A glutamate on an exposed helix marks the binding site on this target, a peptidase YpeB-like protein from Arenicella. The binder is a nanobody of 113 residues, numbered sequentially rather than by an antibody scheme. All structures and binding effects are computed, and none is measured.

Target: MKHLNTLAAASSLLVATLAPIHSAQAAEVSSAGQAISICKEKAQIAHPDYKMSKSTKIREKRGVYNITLKVITEAENIKAYCKVTKDGEVSYAKA

Starting binder: DVQLVESGGGLVQPGGSLRLSCAASESISSINLMAWYRQGPGEQRELVAVIGSGIAIEYADSVKGRFTISRDNAKNMVYLLMSNLRPEDTAVYYCNRFRRDPWGQGTQVTVSS

Backbone model:
Amino acid sequence: MKHLNTLAAASSLLVATLAPIHSAQAAEVSSAGQAISICKEKAQIAHPDYKMSKSTKIREKRGVYNITLKVITEAENIKAYCKVTKDGEVSYAKA
Amino acid sequence: DVQLVESGGGLVQPGGSLRLSCAASESISSINLMAWYRQGPGEQRELVAVIGSGIAIEYADSVKGRFTISRDNAKNMVYLLMSNLRPEDTAVYYCNRFRRDPWGQGTQVTVSS
């Protein structure tokens, strides 16, 4: 059982408590579609003028989904990179 | 039109814990992003936490490591578990869809010794 005293940005570390991870959130990412959905959610959170996004590239290697998004905002189109591990760790960055 | 009702606020001492609840009038399983916000005395409303339909979660820097957002789609509930509360966490807390109007009544949290 993981230590949950440090709630990281990744969902598995932010859920504190006695049950394993953590109410209705998925503990495991099992498909590319699920990973893309998570990445689009991160983009919507990150960009106040977000309108939509599309995945333009996806690659899975060694349990990591590497996703490139085109993020369409009111101000501009943004390229972003998103990594999602099968255990639910997520990183998101503007290119 | 989804109605959202916040509850679980109250008076607590510094270092204490509270769990806030947000009950939705309809299924939230199709709502991608749900959020908690707060507004302290004389302050603007600020984002506290966001949770997606998947595992996407973000927190304001001021609450990271102390607050946990969760959702239970089967019960149409969103929760905010607040621990190690500080006086600056005193605010009315609101649940809503991320970046949507209108706002409910909120639930008052007061952290005072």
């Amino acid at each position: 059982m993981k230590h949950l005293n440090t709630l990281a940005a990744a969902s598995s570390l932010l859920v504190a408590t006695l049950a394993p991870i953590h109410s209705a959130q998925a503990a495991e990412v099992s498909s590319a579609g699920q990973a893309i959905s998570i990445c689009k959610e991160k983009a919507q959170i990150a960009h106040p003028d977000y309108k939509m996004s599309k995945s333009t590239k996806i690659r899975e290697k060694r349990g990591v989904y590497n996703i490139t998004l085109k993020v369409i905002t009111e101000a501009e189109n943004i390229k972003a990179y998103c990594k999602v591990t099968k255990d639910g760790e997520v990183s998101y960055a503007k290119a | 039109d989804v109605q959202l009702v916040e509850s679980g606020g109250g008076l607590v001492q510094p270092g204490g814990s509270l769990r806030l609840s947000c009950a939705a009038s309809e299924s939230i399983s199709s709502i991608n992003l749900m959020a908690w916000y707060r507004q302290g005395p004389g302050e603007q409303r600020e984002l506290v936490a966001v949770i997606g339909s998947g595992i996407a979660i973000e927190y304001a820097d001021s609450v990271k490591g102390r607050f946990t957002i969760s959702r239970d789609n089967a019960k149409n509930m969103v929760y905010l578990l607040m621990s190690n509360l500080r006086p600056e966490d005193t605010a009315v807390y609101y649940c809503n869809r991320f970046r949507r109007d209108p706002w409910g009544q909120g639930t008052q949290v007061t952290v005072s010794s």

In the starting model, the binder's CDR2 loop hydrogen-bonds to that glutamate, E41, and to neighbouring K42. Binder L33, V50, E58 and F98 gather around target I45, while binder R99 reaches the helix end. Each variant is built on the incumbent, the best design so far.

## Variant 1

Mutating S to N at position 53, Y to G at position 59 and F to Y at position 98 is predicted to lower affinity. No reliable pose emerges. In the incumbent, S53 hydrogen-bonds to target E41, F98 rests against target I45, and Y59 has no persistent contact. No single mutation can be blamed, and all are discarded.

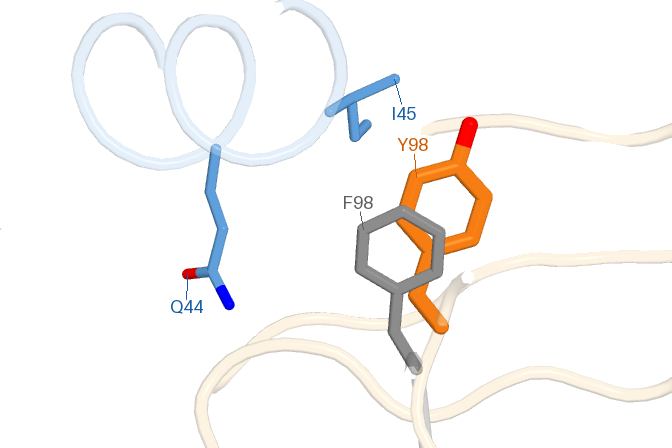
F to Y at position 98 near target Q44 and I45, with the old side chain gray, the new one orange and target residues blue. Only one of the repeated predictions is pictured each time, with dashes for its possible hydrogen bonds; a bond that most other predictions lack is treated as absent in the text.

## Variant 2

The binder carrying S to L at position 29 roughly matches the incumbent in predicted binding. Neither side chain at this CDR1 position engages the target steadily. The pose shifts and binder A56 gains a backbone hydrogen bond to target E41, but the mutation is not kept.

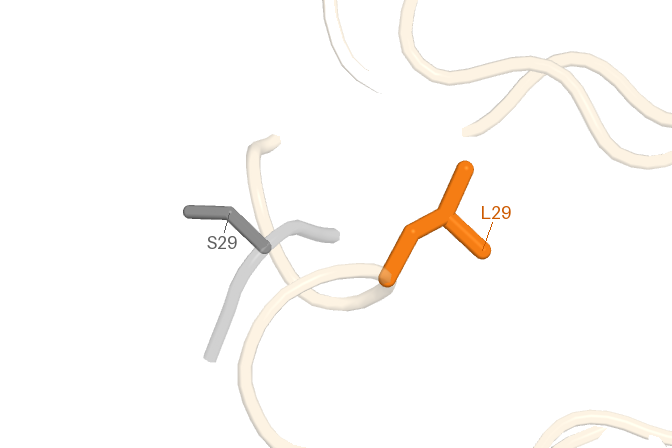
S to L at position 29, with the old binder laid onto the new pose and no target residue close enough to draw.

## Variant 3

According to the model, I to G at position 55 increases binding. The isoleucine lay against target I38 and G88, whereas the glycine hydrogen-bonds to E41 through its backbone. In the shifted pose, binder A56 also bonds to E41 and meets I38, while S53 loses its side-chain bond. Glycine's flexibility probably lets CDR2 turn its backbone amides toward the carboxylate. This variant becomes the incumbent.

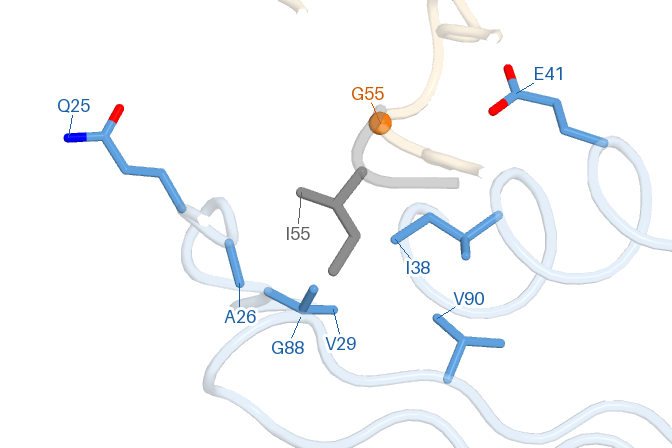
I to G at position 55, with target residues including I38, E41 and G88.

## Variant 4

Given G to R at position 52, predicted binding drops sharply. The CDR2 glycine only grazes target E41, and the arginine variant has no dependable pose. Although arginine could pair with glutamate, there is probably too little room here. G52 stays.

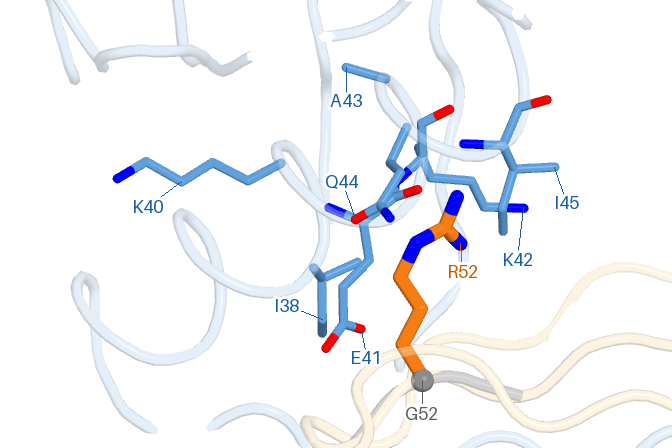
G to R at position 52, laid onto the earlier pose near target E41, K42 and I45.

## Variant 5

Changing G to N at position 54 renders the binder much less potent in the prediction. The glycine's backbone bonds to target E41, but with asparagine the model cannot place the binder with confidence. The larger, polar side chain may fit poorly against the helix, and it is dropped.

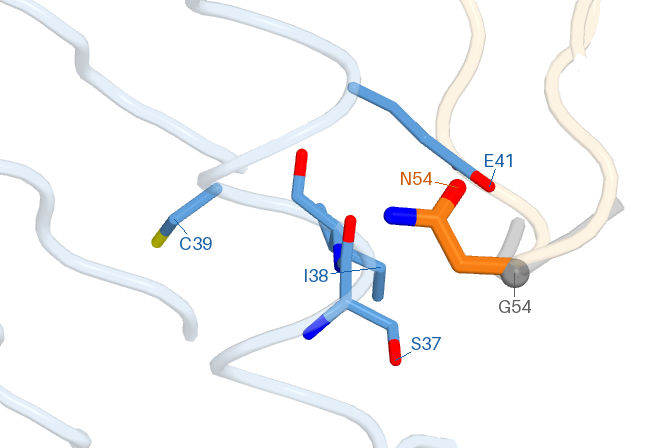
G to N at position 54, laid onto the earlier pose near target S37, I38 and E41.

## Variant 6

G to S at position 55 is predicted to be affinity-lowering. The backbone bond to target E41 disappears, and serine merely brushes A26 and E41. Binder S53 regains its side-chain bond as the pose moves, evidently without compensating. Both isoleucine and serine trail glycine, suggesting that this turn works best without a side chain. G55 is retained.

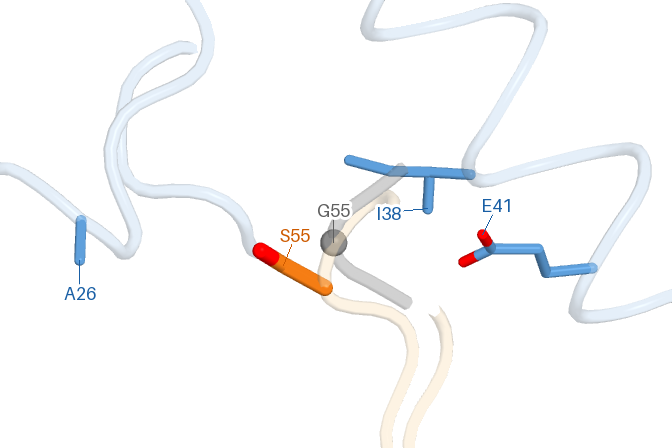
G to S at position 55, with target A26, I38 and E41.

## Variant 7

With A to F at position 56, the binder underperforms the incumbent in modelled binding. The residue keeps its contacts with target I38, E41 and K42 and adds I45 and V90. However, the pose changes: binder G55 and I57 lose their backbone bonds to E41 and K42, and E58 leaves I45. The ring appears to gain packing at the expense of the loop's fit, so A56 remains.

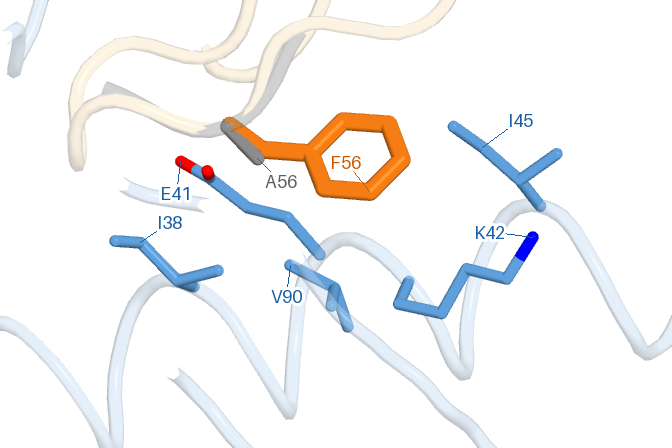
A to F at position 56, with the old binder laid onto the new pose near target I38, E41, K42, I45 and V90.

## Variant 8

In the model, G to Y at position 52 greatly decreases binding. Glycine's slight contact with target E41 gives way to an unresolved pose. Tyrosine and arginine differ chemically but are both large, which points to crowding. The incumbent stands.

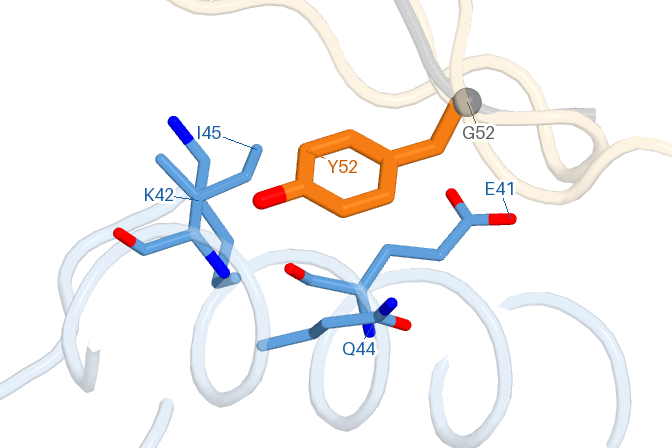
G to Y at position 52, laid onto the earlier pose near target E41, K42, Q44 and I45.

## Variant 9

With G to A at position 54, computed binding rises. Alanine preserves the backbone bond to target E41 and adds packing against S37 and I38. The pose adjusts, restoring the side-chain bond from binder S53 and separating A56 from I38. A methyl group seems to fill a shallow space that does not suit asparagine. This variant is the new incumbent.

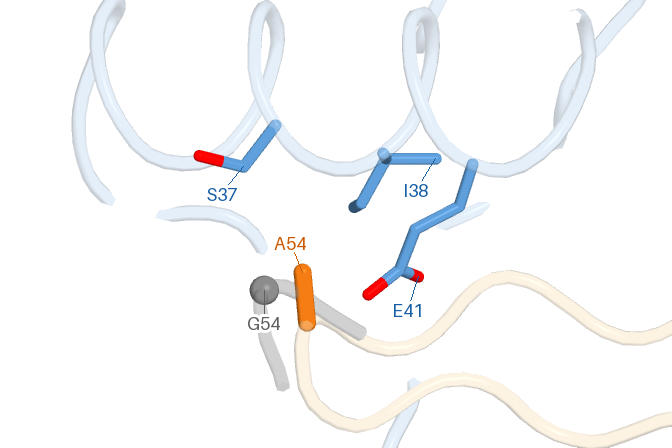
G to A at position 54, with target S37, I38 and E41.

## Variant 10

S to L at position 29, on this newer background, leaves the binder about as potent in the prediction. The position again has no lasting target contact. The pose shifts and framework residue T68 parts from target H22, with little apparent cost. The mutation is not adopted.

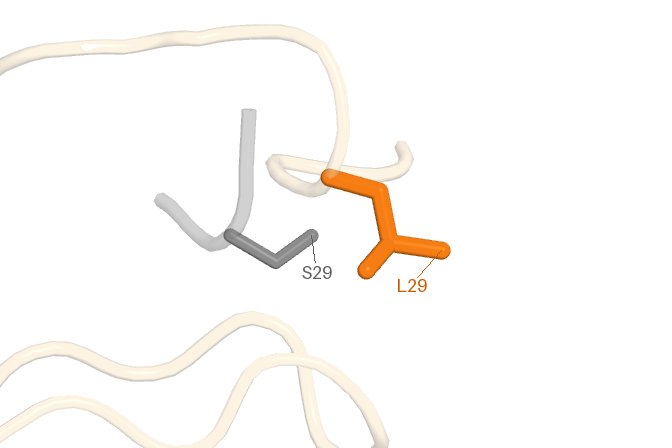
S to L at position 29, with no target residue near enough to draw.

## Variant 11

Combining S to L at position 29, M to L at position 34 and S to L at position 53 is predicted to enhance affinity. L53 keeps the backbone bond to target E41 but lacks serine's side-chain bond. CDR1 positions 29 and 34 have no steady target contact before or after, and binder T68 loses touch with target H22.

These contacts do not explain the gain. L29 alone has little effect, and the other mutations are not tested separately, so the credit belongs to the set. All three enter the incumbent.

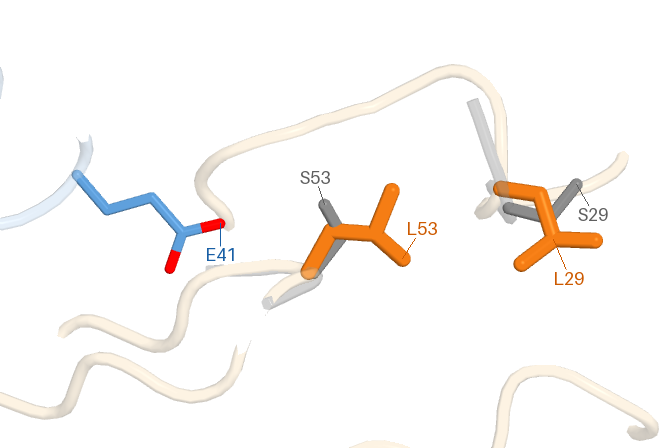
S to L at positions 53 and 29, with target E41.

## Variant 12

The binder bearing D to G at position 101 is about equal to the incumbent in predicted binding. This CDR3 position makes no consistent target contact with either residue, which may explain why its charge matters little. D101 stays.

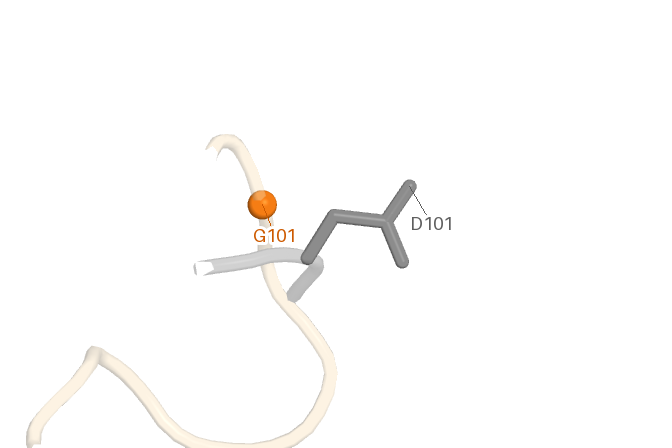
D to G at position 101, with no target residue in drawing range.

## Variant 13

The model indicates that A to N at position 54 severely decreases binding. Alanine nestles against target S37 and I38 and bonds to E41 through its backbone, whereas asparagine again yields no trustworthy pose. The repeat supports the inference that only a very small residue fits, and A54 is kept.

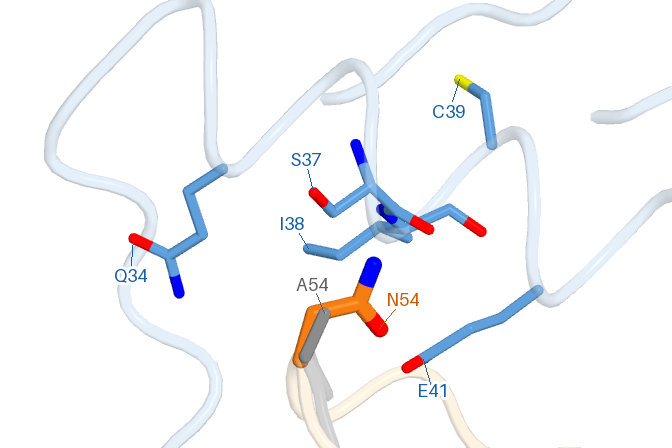
A to N at position 54, laid onto the earlier pose near target S37, I38 and E41.

## Variant 14

Given L to T at position 33, predicted binding falls. This CDR1 leucine spans target E41, Q44 and I45, while threonine scarcely reaches Q44. Binder A54 gains packing against E41, but the shorter, more polar threonine probably leaves the helix poorly covered. L33 remains.

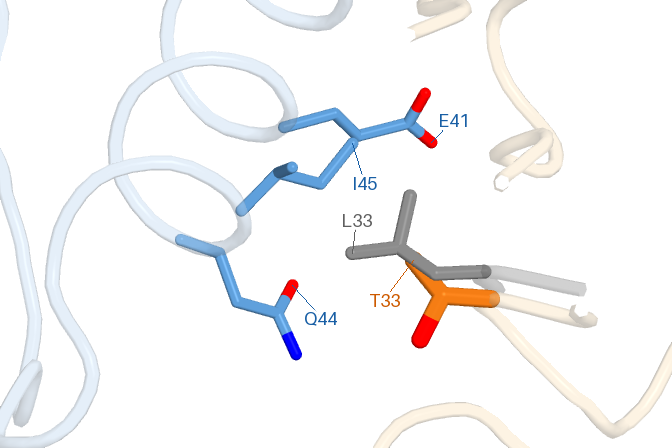
L to T at position 33, with target E41, Q44 and I45.

## Variant 15

G to A at position 52 makes the binder less potent in the model. Alanine presses against target E41 more than glycine does, but the pose shifts and binder L33 loses its contact with E41. Even a methyl group appears to crowd this spot, though less than arginine or tyrosine. G52 is retained.

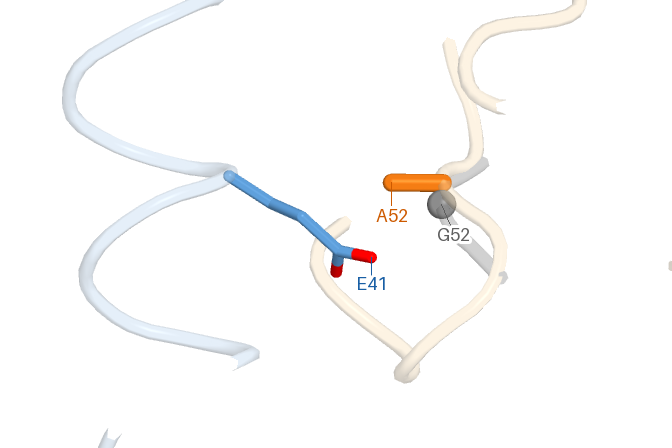
G to A at position 52, with target E41.

## Variant 16

R to T at position 99 is predicted to lower affinity. The CDR3 arginine hydrogen-bonds to the backbone of target Q44, I45 and H47 and lies against P48, whereas threonine makes no sustained contact. Arginine's reach and positive charge likely suit the carbonyls exposed at the helix end. The mutation is discarded.

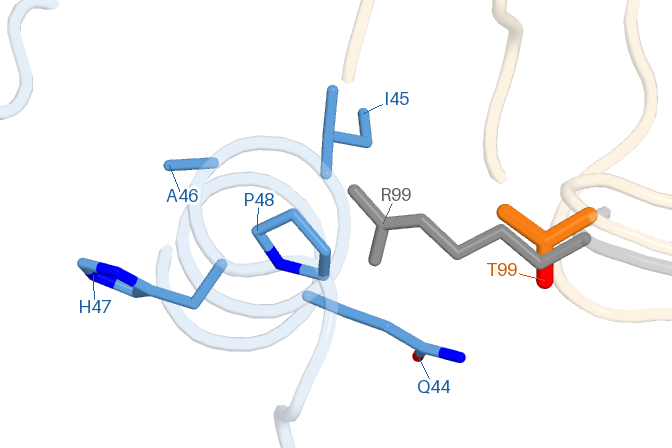
R to T at position 99, with target Q44, I45, H47 and P48.

## Final design and target preferences

The best design is variant 11, which carries L29, L34, L53, A54 and G55. Its predicted binding is far better than that of the starting binder, and its interface is modelled with confidence.

Final binder: DVQLVESGGGLVQPGGSLRLSCAASESILSINLLAWYRQGPGEQRELVAVIGLAGAIEYADSVKGRFTISRDNAKNMVYLLMSNLRPEDTAVYYCNRFRRDPWGQGTQVTVSS

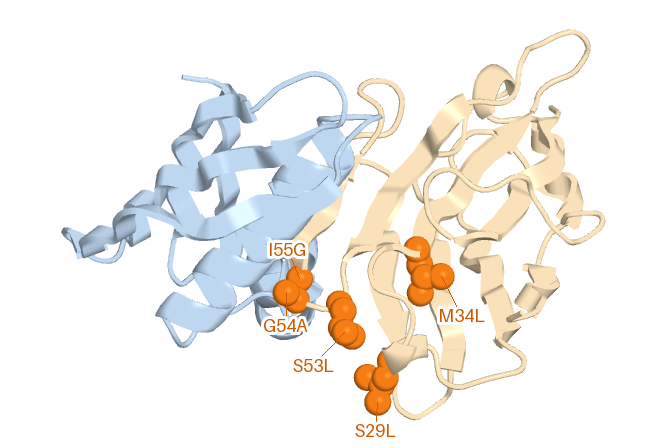
The final complex, with the target pale blue, the binder pale orange and side chains that differ from the start as orange spheres.

The predictions favor a compact CDR2 whose backbone, from position 53 to 56, hydrogen-bonds to target E41. Glycine is preferred at 52 and 55, and alanine at 54 and 56. Position 53 accepts leucine in the combination tested, so a side-chain bond to E41 appears dispensable. Target K42 is held by the backbone of binder I57 and a salt bridge from E58, although neither position is varied.

Further along the helix, the models favor hydrophobic cover for target I45 from binder L33, joined by V50 and F98, and a long hydrogen-bond donor, R99, at the helix end. Binder positions 29 and 101 matter little on their own. The predictions argue against side chains at 52 and 55, asparagine at 54, a bulky ring at 56, and short polar replacements at 33 and 99.